# Reshaping a minibinder against a Bacillus RpiR-type HTH protein

Let's begin with the surface the binder covers. It is a patch of helices and connecting loops on an HTH rpiR-type domain-containing protein from Bacillus, where nonpolar side chains sit among charged ones and stretches of exposed backbone.

Here is the target: MPGTRSGIGKIQASLNGLSPELRSIAEHILKHPQDVVHKSITELAEVTNSSEATIFRLCKHLGLQGFQDLKI

And here is our starting minibinder, 92 residues long: SREEVREVLVSYLRERLERIHRETGKLSEDEVETYAGIVIEKIDVYMERMSSYGDGEIERVLMNAIKAFLEVPKEGGLKAFDRAVEKVIRNN

Folding the sequences together gives this model.
């Protein structure tokens, strides 16, 4: 299954190039990978004290089409 | 069909967001792309959750949610979209 494992690898590869805002979300995901599997984009925005737009921009920065690609 | 419903909803959303960008400038070109992408994902997720609903009801509910989103189309609108759909799903 390339989804979650692929997303984790993309996050790790990009971490040092992320703005502080995007890196904060990326670090949360690395520490709590089950949140990507179980949370909606809205719920993830809440627990990271961020916005759905910021999470979506992280996904695009990683070369994904959106948050659903990260969950898979 | 569900694909026809999806196409109607997505086309409406994109046209209205582009119009907001062109006519008001309240959304940048990048913001149009970002928020369209987010709402399209929500449409797909909610259509899956509404798999037991008829096509007409899905179209009606999600169109109303799009219109709610468009009132204040950034983060506030995303919340309005979710509230509009969840009100229907929760009551059903």
């Amino acid at each position: 299954m390339p989804g979650t494992r692929s997303g984790i690898g993309k996050i790790q590869a990009s971490l040092n190039g992320l703005s502080p805002e995007l890196r904060s979300i990326a670090e949360h995901i690395l520490k709590h990978p089950q949140d990507v599997v179980h949370k909606s984009i809205t719920e993830l925005a809440e627990v990271t004290n961020s916005s759905e737009a910021t999470i979506f921009r992280l996904c695009k920065h990683l070369g994904l089409q959106g948050f659903q690609d990260l969950k898979i | 069909s569900r694909e026809e419903v999806r196409e109607v909803l997505v086309s409406y959303l994109r046209e209205r967001l582009e119009r907001i960008h062109r006519e008001t400038g309240k959304l940048s070109e990048d913001e149009v792309e970002t928020y369209a992408g987010i709402v399209i994902e929500k449409i797909d997720v909610y259509m899956e959750r509404m798999s037991s609903y008829g096509d007409g009801e899905i179209e009606r509910v999600l169109m109303n949610a799009i219109k709610a989103f468009l009132e204040v189309p950034k983060e506030g609108g995303l919340k309005a979209f979710d509230r509009a759909v969840e009100k229907v799903i929760r009551n059903n």

Every structure and every effect on binding that follows comes from computation, with no experiment behind it.

The binder meets the target with two helices. From helix 2, T34 and Y35 rest on target A53, and I38 lies across target E52, A53 and F56. Binder E41 and V45 reach the region around target Q68, while binder K42 hydrogen-bonds to target T42 and forms a salt bridge with target E52. From helix 4, E75, L78 and D82 gather around that same glutamate.

We compare each mutant with its parent, the best design up to that point.

## E41I

We start in binder helix 2 with E41I, which scores below the parent. The original glutamate lies against target G66 and Q68 and hydrogen-bonds to the backbone of target F67 and Q68. The mutant cannot be placed reliably on the target, so we have no new contacts to inspect. An isoleucine side chain cannot accept hydrogen bonds, which is a plausible cost. We keep E41.

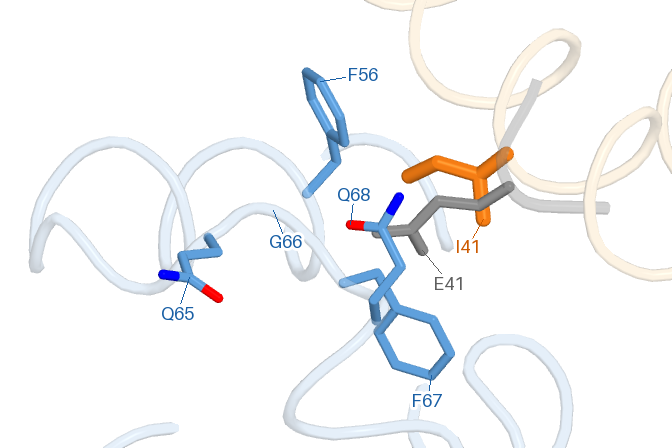
Binder E41I near target F56, G66, F67 and Q68, with the old side chain in gray, the new one in orange and target residues in blue. Only one of the repeated predictions is pictured each time, with dashes for its possible hydrogen bonds; a bond that most other predictions lack is treated as absent in the text.

## E41R

Now put arginine at the same position. E41R is computed to be strongly unfavorable. Again the model settles on no dependable binding mode. Arginine is long and polar, but it donates hydrogen bonds where glutamate accepts them, so it probably cannot serve the same stretch of target backbone. The parent stands.

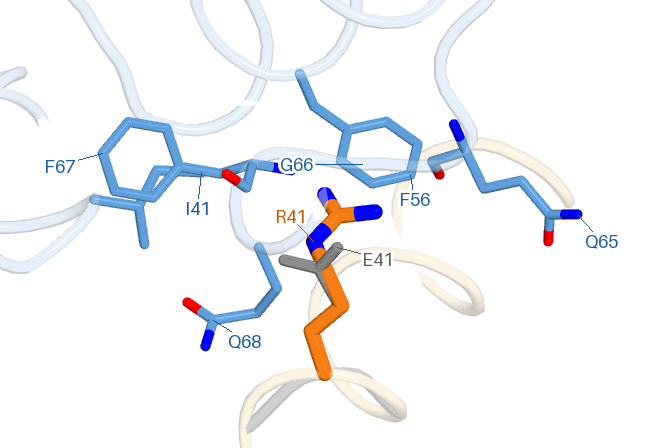
Binder E41R, laid onto the parent's pose, with target I41, F56 and Q65 through Q68.

## E71K + K87S

The pair E71K + K87S scores about level with the parent. Binder position 71 is in helix 3 and position 87 in helix 4, and neither holds a lasting contact with the target before or after. That fits the neutral result, and we leave both substitutions behind.

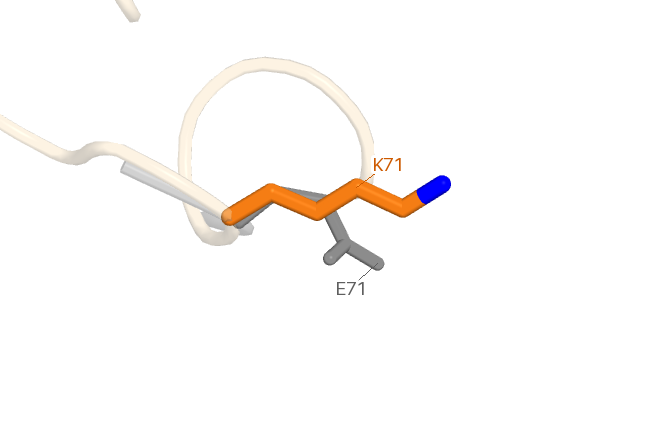
Binder E71K, with no target residue close enough to draw.

## Y35F

With Y35F, in binder helix 2, the score is essentially unchanged. Tyrosine rests on target A53, and so does phenylalanine. The ring seems sufficient to cover that small methyl group, with the hydroxyl adding little. We stay with tyrosine.

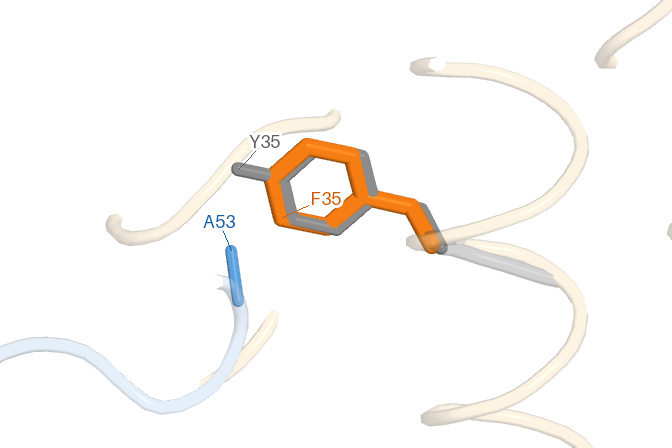
Binder Y35F beside target A53.

## E41F

What about an aromatic ring at binder position 41? E41F scores far below the parent. Its placement on the target is too uncertain to read contacts from. Phenylalanine offers plenty of packing surface, but apparently that cannot replace the glutamate's hydrogen bonds to the backbone of target F67 and Q68. E41 stays.

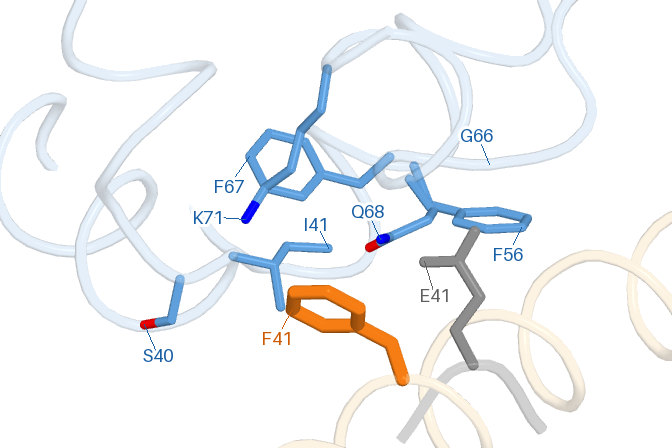
Binder E41F among target residues including I41, F56, F67 and Q68.

## D82N

Moving to binder helix 4, D82N is computed to be favorable. The aspartate hydrogen-bonds to target T42, but it also holds a negative charge close to target E52. Asparagine is nearly the same shape and keeps the hydrogen bond without the charge. The likely lesson is that we can relieve repulsion while preserving a useful polar contact. This mutant becomes the parent.

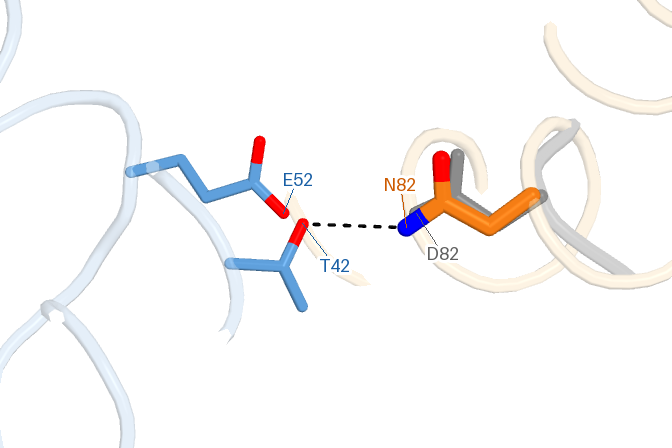
Binder D82N with target T42 and E52.

## G37I + I38M

Two neighbors in binder helix 2 change together in G37I + I38M, and the mutant scores far below the parent. Beforehand, G37 just grazes target F56, while I38 fits against target E52, A53 and F56. Afterward, no trustworthy arrangement of the complex emerges. Isoleucine may crowd the target's ring, or flexible methionine may fit less well than the branched residue it replaces. We cannot separate the two effects, and neither substitution is kept.

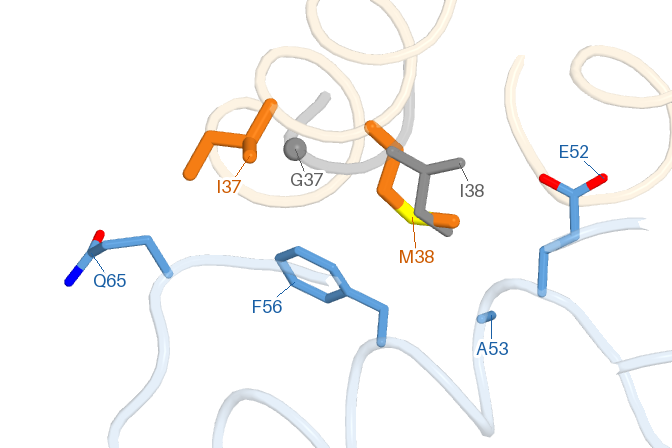
Binder G37I + I38M with target E52, A53, F56 and Q65.

## E3R + V61A

Next come E3R in binder helix 1 and V61A in helix 3, which together score above the parent. Neither position engages the target consistently, with either the old or the new side chain. The contacts therefore don't explain the gain, and we can't assign it to one substitution. Both go forward, alongside D82N.

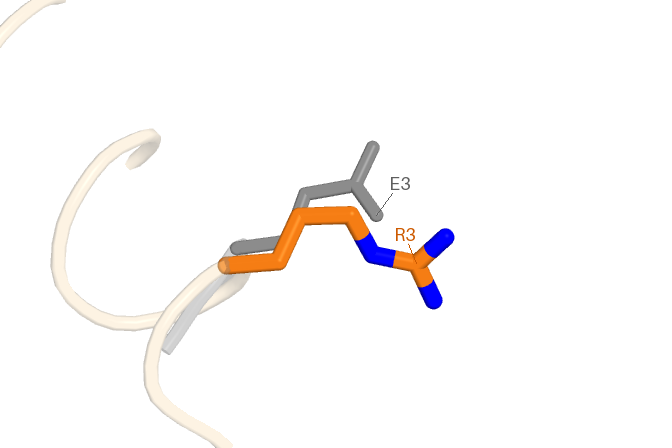
Binder E3R, with no target residue within drawing range.

## Y35E + L78R

Y35E + L78R, spanning binder helices 2 and 4, is computed to be very unfavorable. At position 35, the ring's contact with target A53 disappears, and glutamate finds no stable partner. At position 78, arginine lies against target E52 as leucine does and adds a salt bridge to it. Another bridge appears between binder E33 and target K60.

But look at what else goes. Binder V45 leaves target Q68, and binder E75 loses both its packing against target S51 and its hydrogen bond to the backbone of target E52. The new salt bridges apparently cannot pay for the disturbed fit, though either substitution could be responsible. We return to the parent.

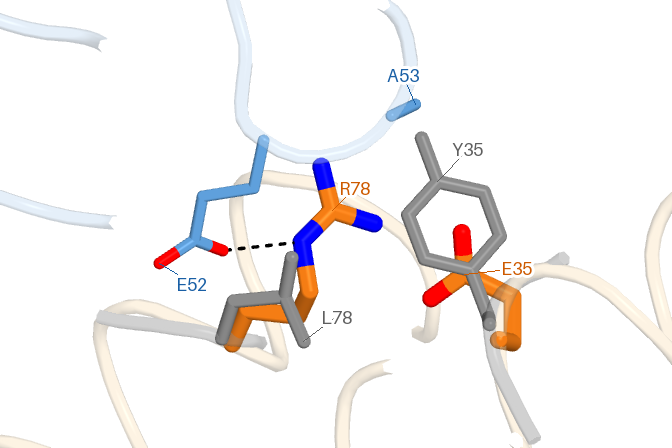
Binder Y35E + L78R with target E52 and A53.

## G37K

G37K, on its own in binder helix 2, scores far below the parent. Where glycine only brushes target F56, lysine presses against it and brings a positive charge near target K60. Next door, binder I38 loses contact with target E52. Both crowding and repulsion are plausible here, and the glycine stays.

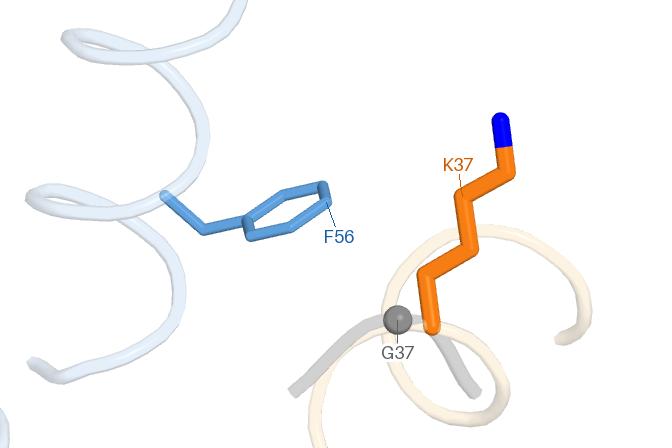
Binder G37K beside target F56.

## G37W

Suppose the side chain at that position is aromatic and uncharged. G37W is computed to be strongly unfavorable. Tryptophan makes fuller contact with target F56 than glycine does, so the contacts alone don't account for the drop. Taken with G37K, though, it suggests that bulk is the shared problem: glycine may let helix 2 sit close to the target's ring. We keep G37.

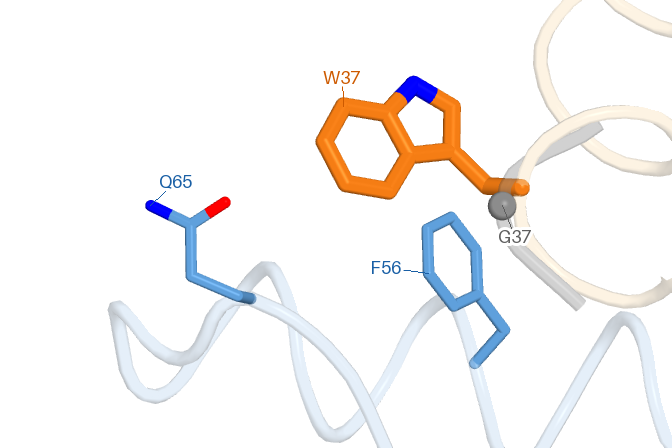
Binder G37W with target F56 and Q65.

## E31D

E31D shortens an acidic side chain in binder helix 2 by one methylene, and it scores above the parent. The glutamate has no regular partner on the target, whereas aspartate forms a salt bridge with target R57. Its neighbors join in, with binder D30 also bridging to R57 and binder T34 packing against it.

Since the charge is unchanged, the gain probably comes from geometry, the shorter side chain holding its carboxylate where the arginine can meet this whole group. E31D enters the parent.

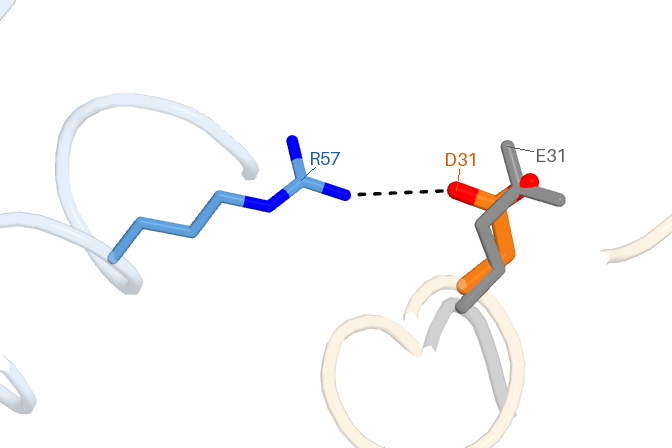
Binder E31D beside target R57.

## D30Q + E75N

Now two binder acids become amides, one in helix 2 and one in helix 4. D30Q + E75N scores far below the parent. Glutamine at position 30 gives up the salt bridge to target R57. Binder D31 loses its bridge too, and binder T34 comes away from target F56 and R57.

Meanwhile, binder E75 in the parent rests on target S51 and hydrogen-bonds to the backbone of target E52 and A53. The shorter asparagine only skims S51 and A53. As with D82N, a negative charge near target E52 is removed, but this time the hydrogen bonds go with it. Either site could drive the loss, and both acids stay.

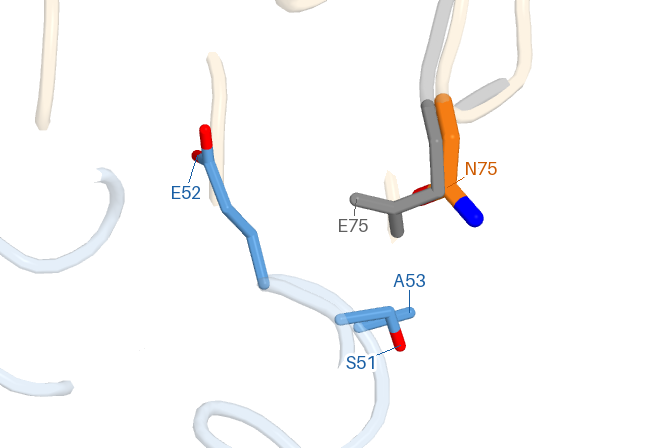
Binder E75N with target S51, E52 and A53.

## V8K + Y53L

V8K + Y53L, in binder helix 1 and a binder loop respectively, is computed to be favorable. Neither position makes a persistent target contact in parent or mutant, so the interface offers no direct explanation. An effect on the binder's own fold is possible, but that is a guess. We carry the pair forward together.

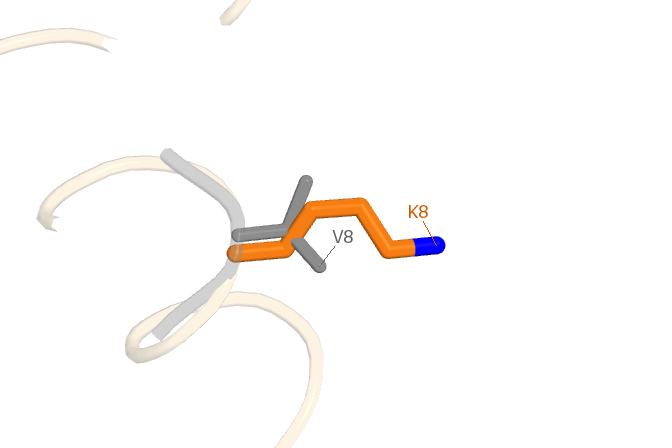
Binder V8K, with no target residue near enough to appear.

## T34I

Back in binder helix 2, T34I scores about the same as the parent. Threonine sits against target A53, F56 and R57, and isoleucine touches the same residues. Both side chains branch close to the backbone, so shape may matter more here than the hydroxyl does. The parent keeps threonine.

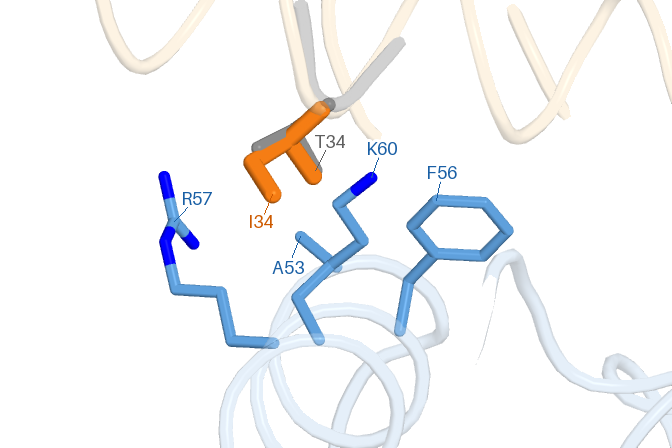
Binder T34I with target A53, F56, R57 and K60.

## L78Y

In binder helix 4, L78Y is computed to be highly unfavorable. Tyrosine still touches target E52, as leucine does, and the losses turn up elsewhere. Binder T34 separates from target R57, binder Y35 leaves target A53, and binder E75 loses its hydrogen bond to the A53 backbone. The larger ring may be nudging the binder out of position. We retain leucine.

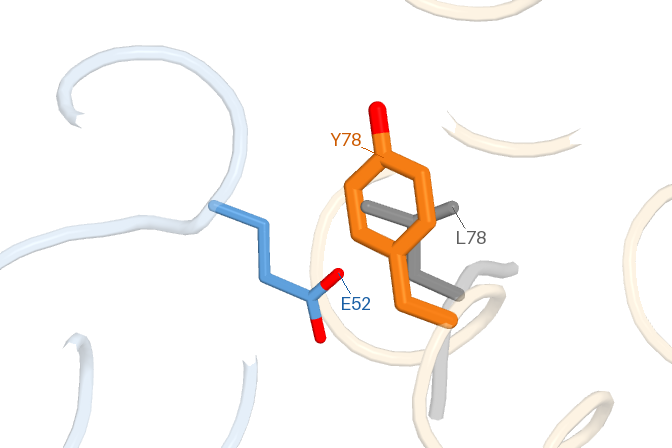
Binder L78Y beside target E52.

## E41T

E41T puts a small polar residue into binder helix 2, and it scores far below the parent. Threonine still touches target Q68, but the contact with target G66 and the hydrogen bonds to the F67 and Q68 backbone are gone. Together with the isoleucine, arginine and phenylalanine mutants, this suggests that the site needs both reach and a hydrogen-bond acceptor. Glutamate supplies both and remains in place.

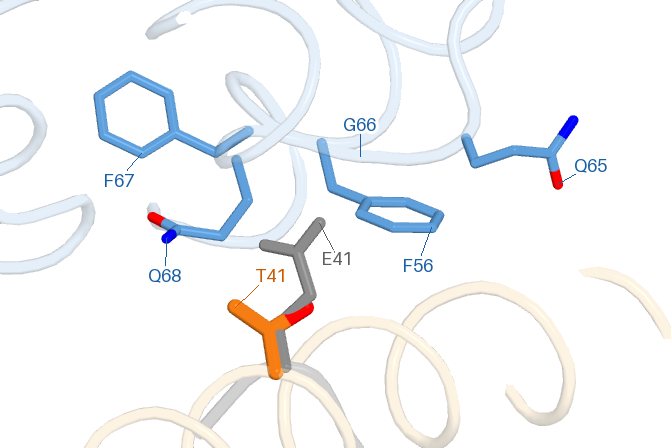
Binder E41T with target F56 and Q65 through Q68.

## E3R + V8K + E31D + Y53L + V61A + D82N

These substitutions make up the best design overall, which scores far above the start and has a confidently predicted interface.

Its sequence is: SRREVREKLVSYLRERLERIHRETGKLSEDDVETYAGIVIEKIDVYMERMSSLGDGEIERALMNAIKAFLEVPKEGGLKAFNRAVEKVIRNN

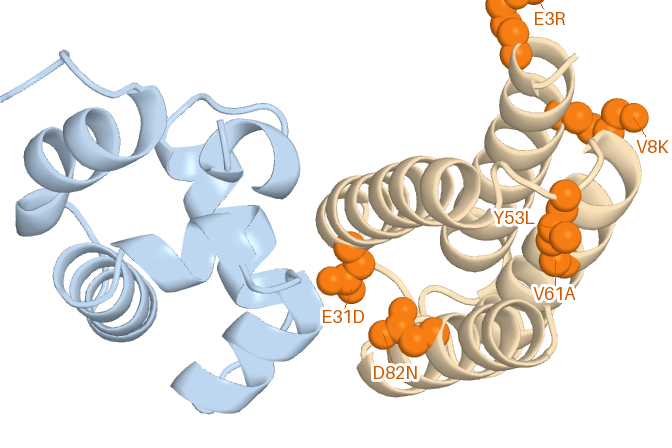
The whole final complex, with the target in pale blue, the binder in pale orange and side chains that differ from the start as orange spheres.

So what does this target want from a binder? The predictions favor long acceptors that reach its exposed backbone: binder E41 at target F67 and Q68 and, with less direct evidence, binder E75 at target E52 and A53. They also favor aspartates at binder positions 30 and 31, facing target R57.

Over target A53 and F56, the modelled fit uses a compact branched residue at binder position 34, an aromatic ring at 35, glycine at 37 and isoleucine at 38, while binder V45 rests on target Q68. Around target E52 and T42, it uses binder K42 for a salt bridge and a hydrogen bond, L78 for packing, and neutral N82 for a hydrogen bond without repulsion.

The predictions argue against replacing binder E41, adding bulk at positions 37 or 78, and gaining salt bridges at the expense of existing packing. Near target E52, they favor removing a like charge when the hydrogen bond it makes can be kept.